A patch of arginine is the most distinctive thing about this site. Two arginines of the target sit close enough together for one acidic residue of a binder to pair with both, beside a long, mostly greasy helical surface. The target is a winged helix-turn-helix transcriptional regulator from Rhizobium, and the sequence below may be only one domain of it. The binder is a 94-residue minibinder. Every structure and every verdict on binding in these notes was computed; none was measured at the bench.

Target sequence: MQRAAAAQSDFLGIMANRHRLHILFLLLESEHSVRDLMRELNETPVGVSRHLTILRDNNIVRSRRCGKNVRYSLTCPNTVQMVKAIAEICCQRDKEVEEE

Starting binder sequence: MKLSEEDLEVISDFFLDRFIEQIEAYVGSKGYKISPEKAKKLKEQFYKEFYKDYGIELSAEDYKVQLSYFLEDAKEYGDEEFIEQVKKFMKLLQ

Modelled complex:
Amino acid sequence: MQRAAAAQSDFLGIMANRHRLHILFLLLESEHSVRDLMRELNETPVGVSRHLTILRDNNIVRSRRCGKNVRYSLTCPNTVQMVKAIAEICCQRDKEVEEE
Amino acid sequence: MKLSEEDLEVISDFFLDRFIEQIEAYVGSKGYKISPEKAKKLKEQFYKEFYKDYGIELSAEDYKVQLSYFLEDAKEYGDEEFIEQVKKFMKLLQ
């Protein structure tokens, strides 16, 4: 009980960053290398690496070596479902952008 | 060790406002907006999901871990007002 609640609480804190959200939405679609993520986020290697370290240390993403490159993917079904729910909300179109 | 309902409400509200802010920032970068009504519903949903049944069982240390992520992120954005608020909550939890 306490460990489950603490894990859920940490997860929300980890998700409350636009760059980490962007990384997670990209990983929802496919595995990505650090270079892919740097390009998509238009961020420095240090910045992207910091976010990936946070995500990996909290078991949200995992890494694997693919030759000389490291690739990242989402770790578990609960994380995938949570990220999907947030992504659907974030990608849902509202007509308010065109209002005066 | 356990937070009162009043303490939980203050901290969770601050945290959820930040979370909604980050979602709005991401959505805004894609050219869309989240309506104020939808943002309010999302905040209520996330409060129920993450705090209503579980937050009372969290220790002050658990909340300090959450706040540490906000502090590190705030340094990235240079938001000194937000940094000061996070530090105030961290001190209250000691």

The arginines are R20 and R50 of the target. In the starting design, the binder's D73 formed salt bridges with both and an H-bond to the target's N17, while the binder's E76 also paired with R50. The binder's helix 1 laid F19 against the target's L12, M15, A16 and I86. Its helix 2 faced I86, I89 and M82, and its helix 3 carried Y69, which packed on I14 and I54 and H-bonded to N58. The starting design was the first reference; each step below was compared with the reference of the moment.

## Step 1: L42Y

The L42Y variant was predicted to engage the target more strongly than the reference did, and it became the new reference. Position 42 is on the binder's helix 2. L42 had packed on the target's I89, and Y42 packed there too, so the local contacts do not explain the gain. Elsewhere, the binder's Q66 exchanged an H-bond to S9 for one to the backbone of G13, and Y32 lost its packing on V97.

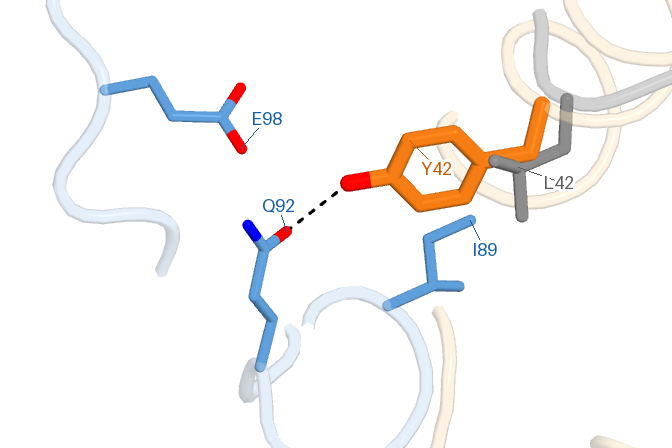
Close-up of L42Y, with the old side chain in gray, the new one in orange, and the target's I89, Q92 and E98 in blue. Only one of the repeated predictions is pictured each time, with dashes for its possible hydrogen bonds; the text follows the consensus of the predictions, so the two can differ.

## Step 2: L16F + Y77F

According to the prediction, L16F + Y77F made the binder much worse at holding the target, so the reference stayed as it was. L16, on helix 1, had touched the target's L12 only lightly; Y77, on helix 3, had made slight contact with N17, R18 and H19. With both swaps in place, the modelled complex had no placement that could be trusted. The new contacts therefore cannot be read, and the loss cannot be assigned to either swap.

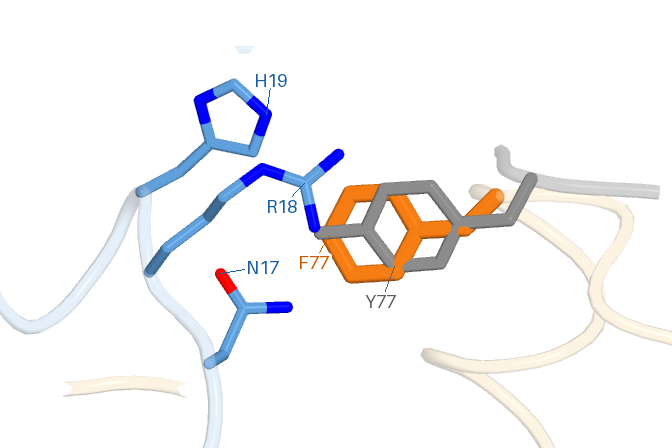
Close-up of Y77F, with the target's N17, R18 and H19.

## Step 3: A25I

The A25I variant's predicted affinity for the target was maintained, and the reference was kept. A25 sits on helix 1 and packed on the target's R18. I25 packed on the same residue, and the binder's Y77 joined it there. The larger greasy side chain probably found little new to cover, since its only listed partner was still an arginine.

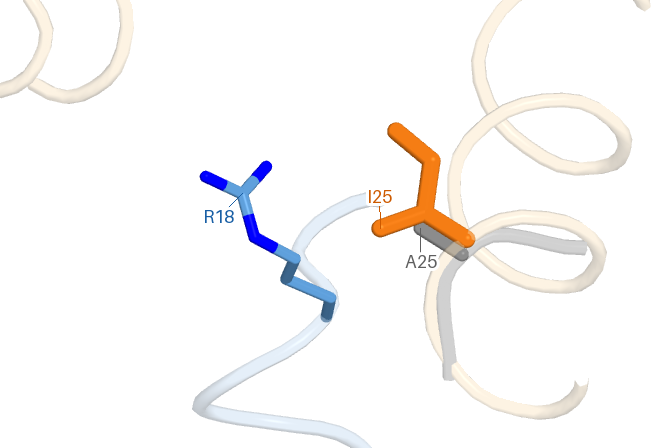
Close-up of A25I, with the target's R18.

## Step 4: R18L + I34V

It seems from the prediction that the R18L + I34V variant binds the target far less strongly than the reference, which was retained. The binder's own R18, on helix 1, had only grazed the target's A16, and I34, in a loop, had no lasting contact. The double variant again gave no dependable modelled pose. Such small starting contacts do not explain so large a loss, and the pair was not separated here.

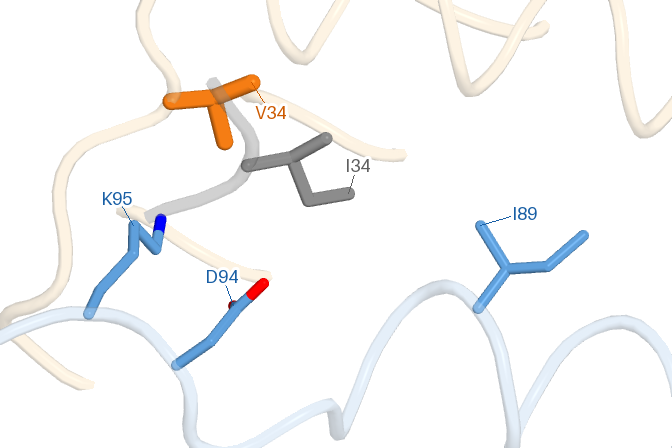
Close-up of I34V, with the target's I89, D94 and K95.

## Step 5: F46A + E49I + Y77D

The F46A + E49I + Y77D variant of the binder gained predicted affinity and became the new reference. On helix 2, F46 had packed on the target's I89, while A46 scarcely reached it. One turn along, E49 had made only light contact with A5 and Q8; I49 packed on A85, I86 and I89. On helix 3, D77 formed a salt bridge with the target's R18, where Y77 had made only slight contact. A greasy residue facing a greasy patch and an acid facing an arginine are both plausible sources of the gain, but the three swaps came together and none can be credited alone. The binder's F50 also gained packing on I86.

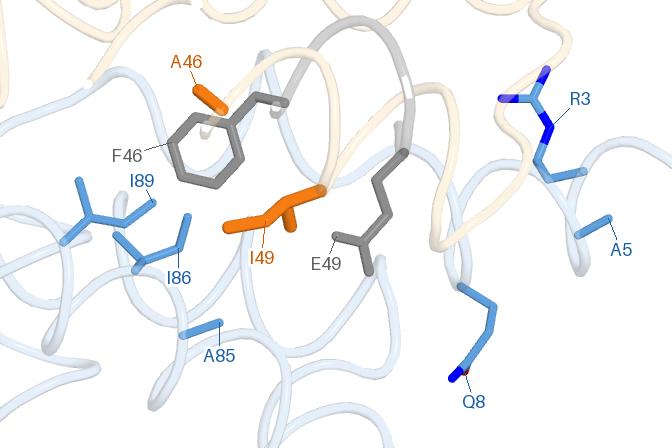
Close-up of F46A and E49I, with the target's R3, A5, Q8, A85, I86 and I89.

## Step 6: V65D

The V65D variant of the binder was predicted to engage the target about as strongly as the reference did, so nothing was carried forward. Position 65, on helix 3, had no lasting target contact with either side chain, which probably explains why a charge was tolerated. The salt bridge between the binder's D77 and the target's R18 disappeared from the model, while Y26 gained packing on C90.

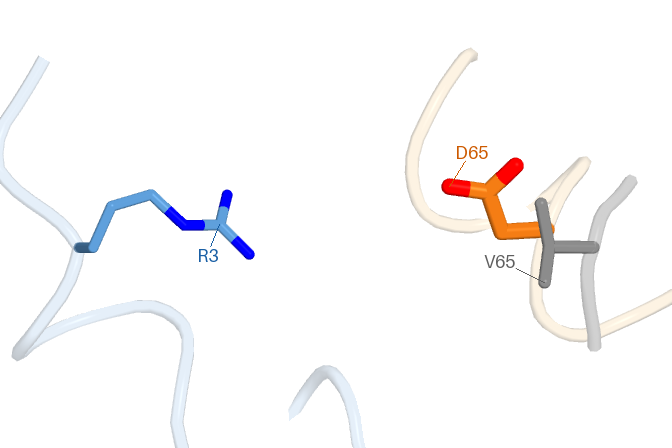
Close-up of V65D, with the target's R3.

## Step 7: A46E + Y69R

According to the prediction, A46E + Y69R made the binder much worse at holding the target, and the reference stood. A46 had brushed I89; E46 had no lasting contact. Y69 had packed on I14 and I54 and H-bonded to N58. R69 kept only the packing on I14 and came close to R20, so repulsion between like charges may have contributed. F15, L16 and I23 each lost a contact as well. The two swaps were not tested apart.

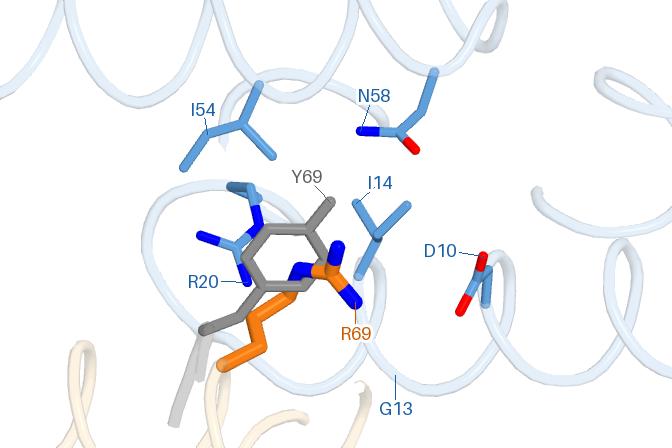
Close-up of Y69R, with the target's D10, G13, I14, R20, I54 and N58.

## Step 8: I34V + I56M + Q66K

The predicted affinity of the I34V + I56M + Q66K variant was maintained, and the reference did not change. V34, like I34, had no steady contact. In a loop, I56 had packed on the target's S9, whereas M56 packed on L12. On helix 3, Q66 gave up its H-bond to the backbone of G13, and K66 packed on D10 and I14 instead. The new packing may have offset the lost H-bond. I34V was harmless in this company, which makes R18L the likelier culprit in step 4, though not a proven one.

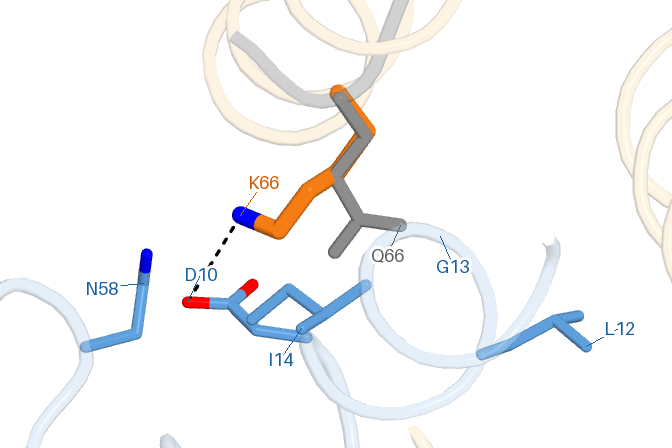
Close-up of Q66K, with the target's D10, L12, G13, I14 and N58.

## Step 9: F15Y + F19V

It seems from the prediction that the F15Y + F19V variant binds the target far less strongly than the reference, which was kept. Both positions are on helix 1. Y15 held on to L12 and G13 and added an H-bond to the backbone of G13. F19 had packed on L12, M15, A16 and I86, but V19 kept only A16. The smaller side chain probably left much of that pocket unfilled, although F15Y cannot be cleared of blame.

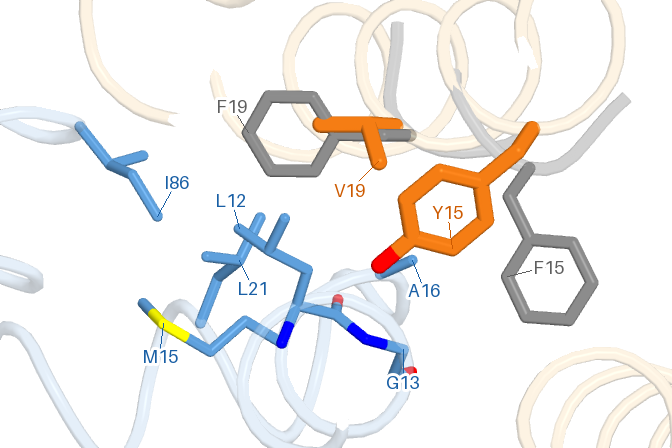
Close-up of F15Y and F19V, with the target's L12, G13, M15, A16, L21 and I86.

## Step 10: D53E

The D53E variant of the binder kept its predicted affinity, and the reference remained in place. Position 53 is in a loop, and neither acid had a steady contact with the target. The swap also preserved the charge, so little change would be expected.

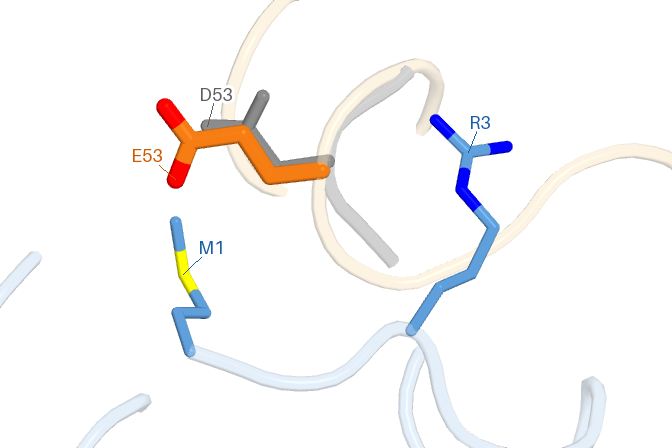
Close-up of D53E, with the target's M1 and R3.

## Step 11: Y32I

The Y32I variant of the binder was predicted to engage the target about as strongly as the reference did, and it was not carried forward. Y32 lies in a loop. It had touched R93 in the starting design but had no steady contact in the current reference, and I32 had none either. Losing the aromatic ring probably mattered little because the ring was not being used.

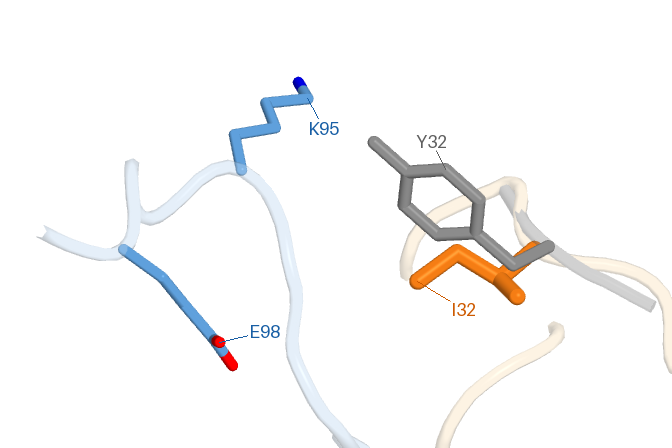
Close-up of Y32I, with the target's K95 and E98.

## Step 12: F70Y

According to the prediction, F70Y made the binder worse at holding the target, so the reference was unchanged. F70, on helix 3, packed on the target's G13 and A16, and Y70 packed on the same two. The added hydroxyl may have been unwelcome against that small, apolar surface. F15 also lost its packing on G13. Meanwhile Y26 gained C90, K38 gained E96, and E76 packed on R50 and was no longer close to E43, yet these changes did not make up the loss.

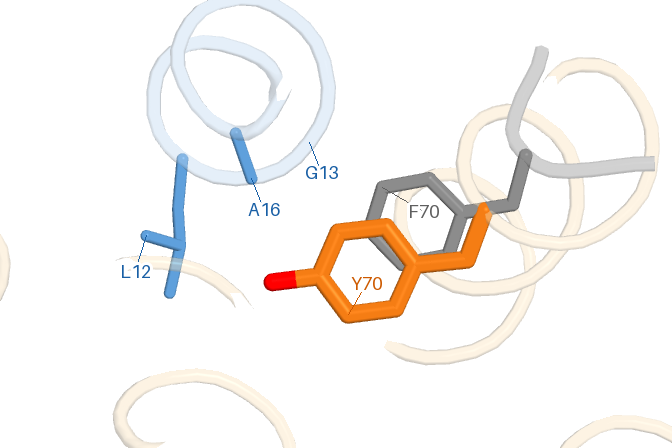
Close-up of F70Y, with the target's L12, G13 and A16.

## Step 13: F19Q + F70Y

The F19Q + F70Y variant's predicted affinity for the target decreased greatly, and the reference held. Q19 kept only A16 out of F19's four partners, while Y70 again packed on G13 and A16. The binder shifted in its modelled pose, and L16 and F15 lost contacts with L12 and G13. The drop was larger than with F70Y alone, so a polar side chain at 19 probably added a cost of its own.

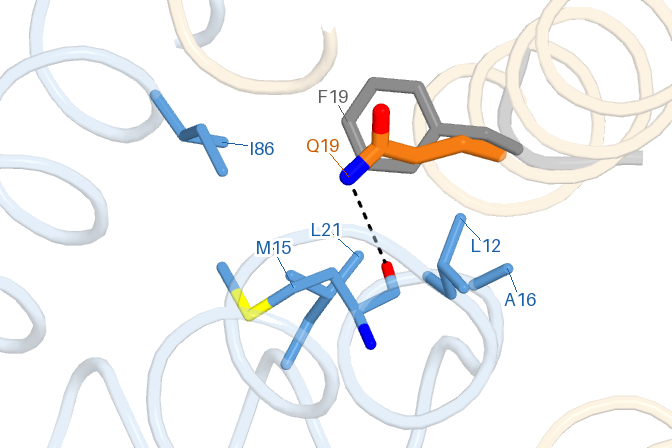
Close-up of F19Q, with the target's L12, M15, A16, L21 and I86.

## Step 14: I34N

It seems from the prediction that the I34N variant binds the target about as strongly as the reference, which stayed in use. Neither I34 nor N34 had a steady contact from this loop. A polar residue was probably acceptable because the position does not take part in the interface. Y26 gained packing on C90.

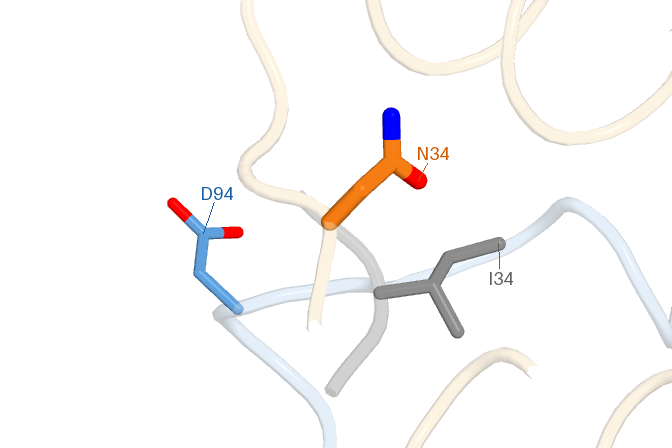
Close-up of I34N, with the target's D94.

## Step 15: K38I + Y42I

The K38I + Y42I variant of the binder gained predicted affinity and became the new reference. Both residues are on helix 2. K38 had no steady contact, but I38 packed on I89 and R93. Y42 had packed on I89, and I42 reached both I86 and I89. More apolar surface against this stretch is a likely reason, though the two swaps were not separated and the pose shifted too. F19 gained M82, I23 exchanged C90 for I86, and K41 gained I89. In return, F15 lost L12 and Q45 lost I89.

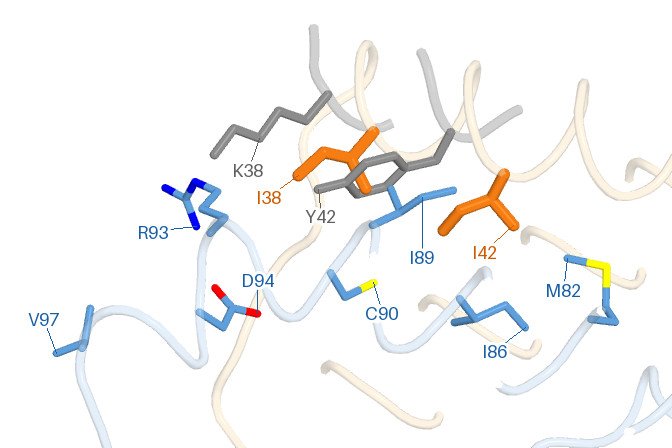
Close-up of K38I and Y42I, with the target's M82, I86, I89, C90, R93, D94 and V97.

## Step 16: I38E + F50R + D53E

The I38E + F50R + D53E variant of the binder was predicted to engage the target about as strongly as the reference did, so none of the three was adopted. E38 kept I89 but lost R93. R50 of the binder, on helix 2, kept F11 and L12 but lost M15 and M82. E53 still had no steady contact. The carbon chain of the arginine may have preserved enough packing. I49 gained F11 and Y26 gained L21, while I42 lost I86 and Y51 lost L12.

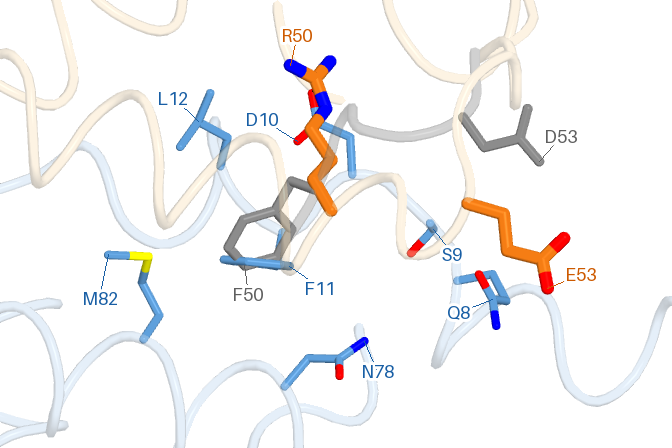
Close-up of F50R and D53E, with the target's Q8, S9, D10, F11, L12, N78 and M82.

## Step 17: D53E

According to the prediction, D53E made the binder no better or worse at holding the target, and the reference was kept. This was the step 10 swap made again on a changed background. Position 53 was still without a steady contact, which fits the lack of effect.

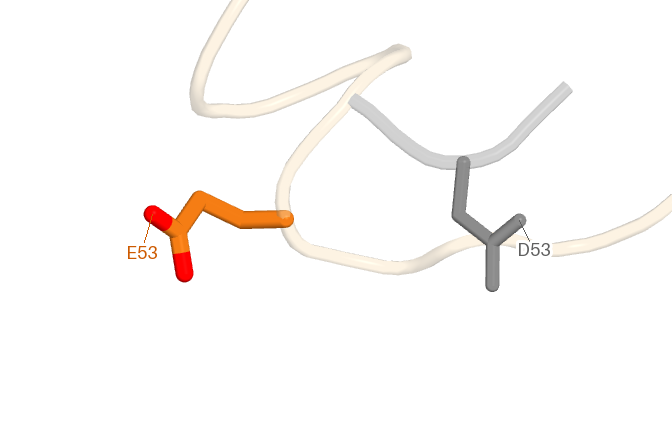
Close-up of D53E, with the old binder laid onto the new pose and no target residue close enough to be drawn.

## Step 18: I38E + K41Q + F70Y

The predicted affinity of the I38E + K41Q + F70Y variant decreased, and the reference was not replaced. E38 packed on I89 and R93 and added a salt bridge with R93. Q41 packed on I89 as K41 had, and Y70 kept G13 and A16. I42 lost I86, and Q45 lost M82. F70Y had already been costly alone, so it probably contributed here, and the new salt bridge did not rescue the design.

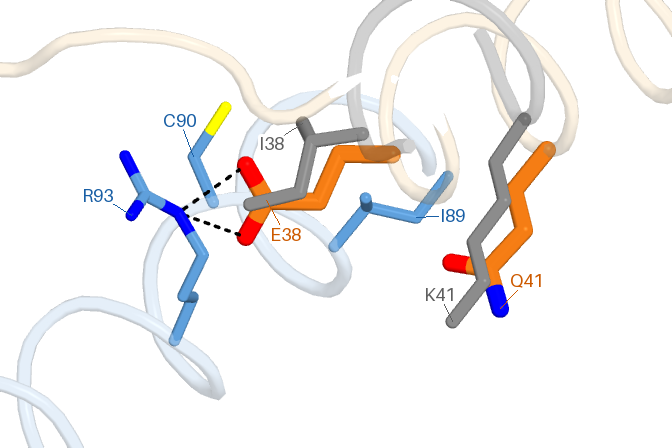
Close-up of I38E and K41Q, with the target's I89, C90 and R93.

## The best design

The best design overall was the reference set in step 15. It is predicted to bind far more strongly than the starting design, from which it differs by K38I, L42I, F46A, E49I and Y77D.

Final binder sequence: MKLSEEDLEVISDFFLDRFIEQIEAYVGSKGYKISPEIAKKIKEQAYKIFYKDYGIELSAEDYKVQLSYFLEDAKEDGDEEFIEQVKKFMKLLQ

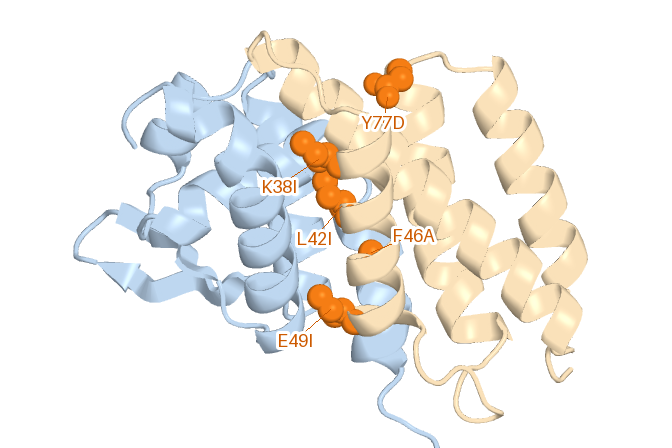
The whole final complex, with the target in pale blue, the binder in pale orange, and the side chains that differ from the start shown as orange spheres.

## What this target wants from a binder

The predictions favor a large aromatic at position 19, set among L12, M15, A16, M82 and I86. Both V and Q gave up most of those contacts in variants that fared much worse, though each came with another swap. At position 70, against G13 and A16, they favor F over Y; that swap was costly alone and in both combinations.

Along helix 2, they favor apolar side chains at 38, 42 and 49, facing I86, I89 and their neighbors. The gains came largely from grouped swaps, so the share of each position is uncertain. Nor is the rule strict: E at 38 and R at 50 were tolerated together. A small A at 46 belongs to the best design, while E there appeared in a much weaker one.

On helix 3, Y69 is worth keeping for I14, I54 and N58. An arginine there, near R20, is best avoided, although it was tested only alongside A46E. The acids E72, D73 and E76 suit R20 and R50, but that is an inference from charge, since none of them was varied. E76 also lies near the target's E43, so further acid on that side could be risky.

Positions 34, 53 and 65 made no steady contact and tolerated the changes tried, as did 32 once it had lost its early contacts. The predictions favor leaving these for other needs and spending design effort on the greasy helical face and the arginines.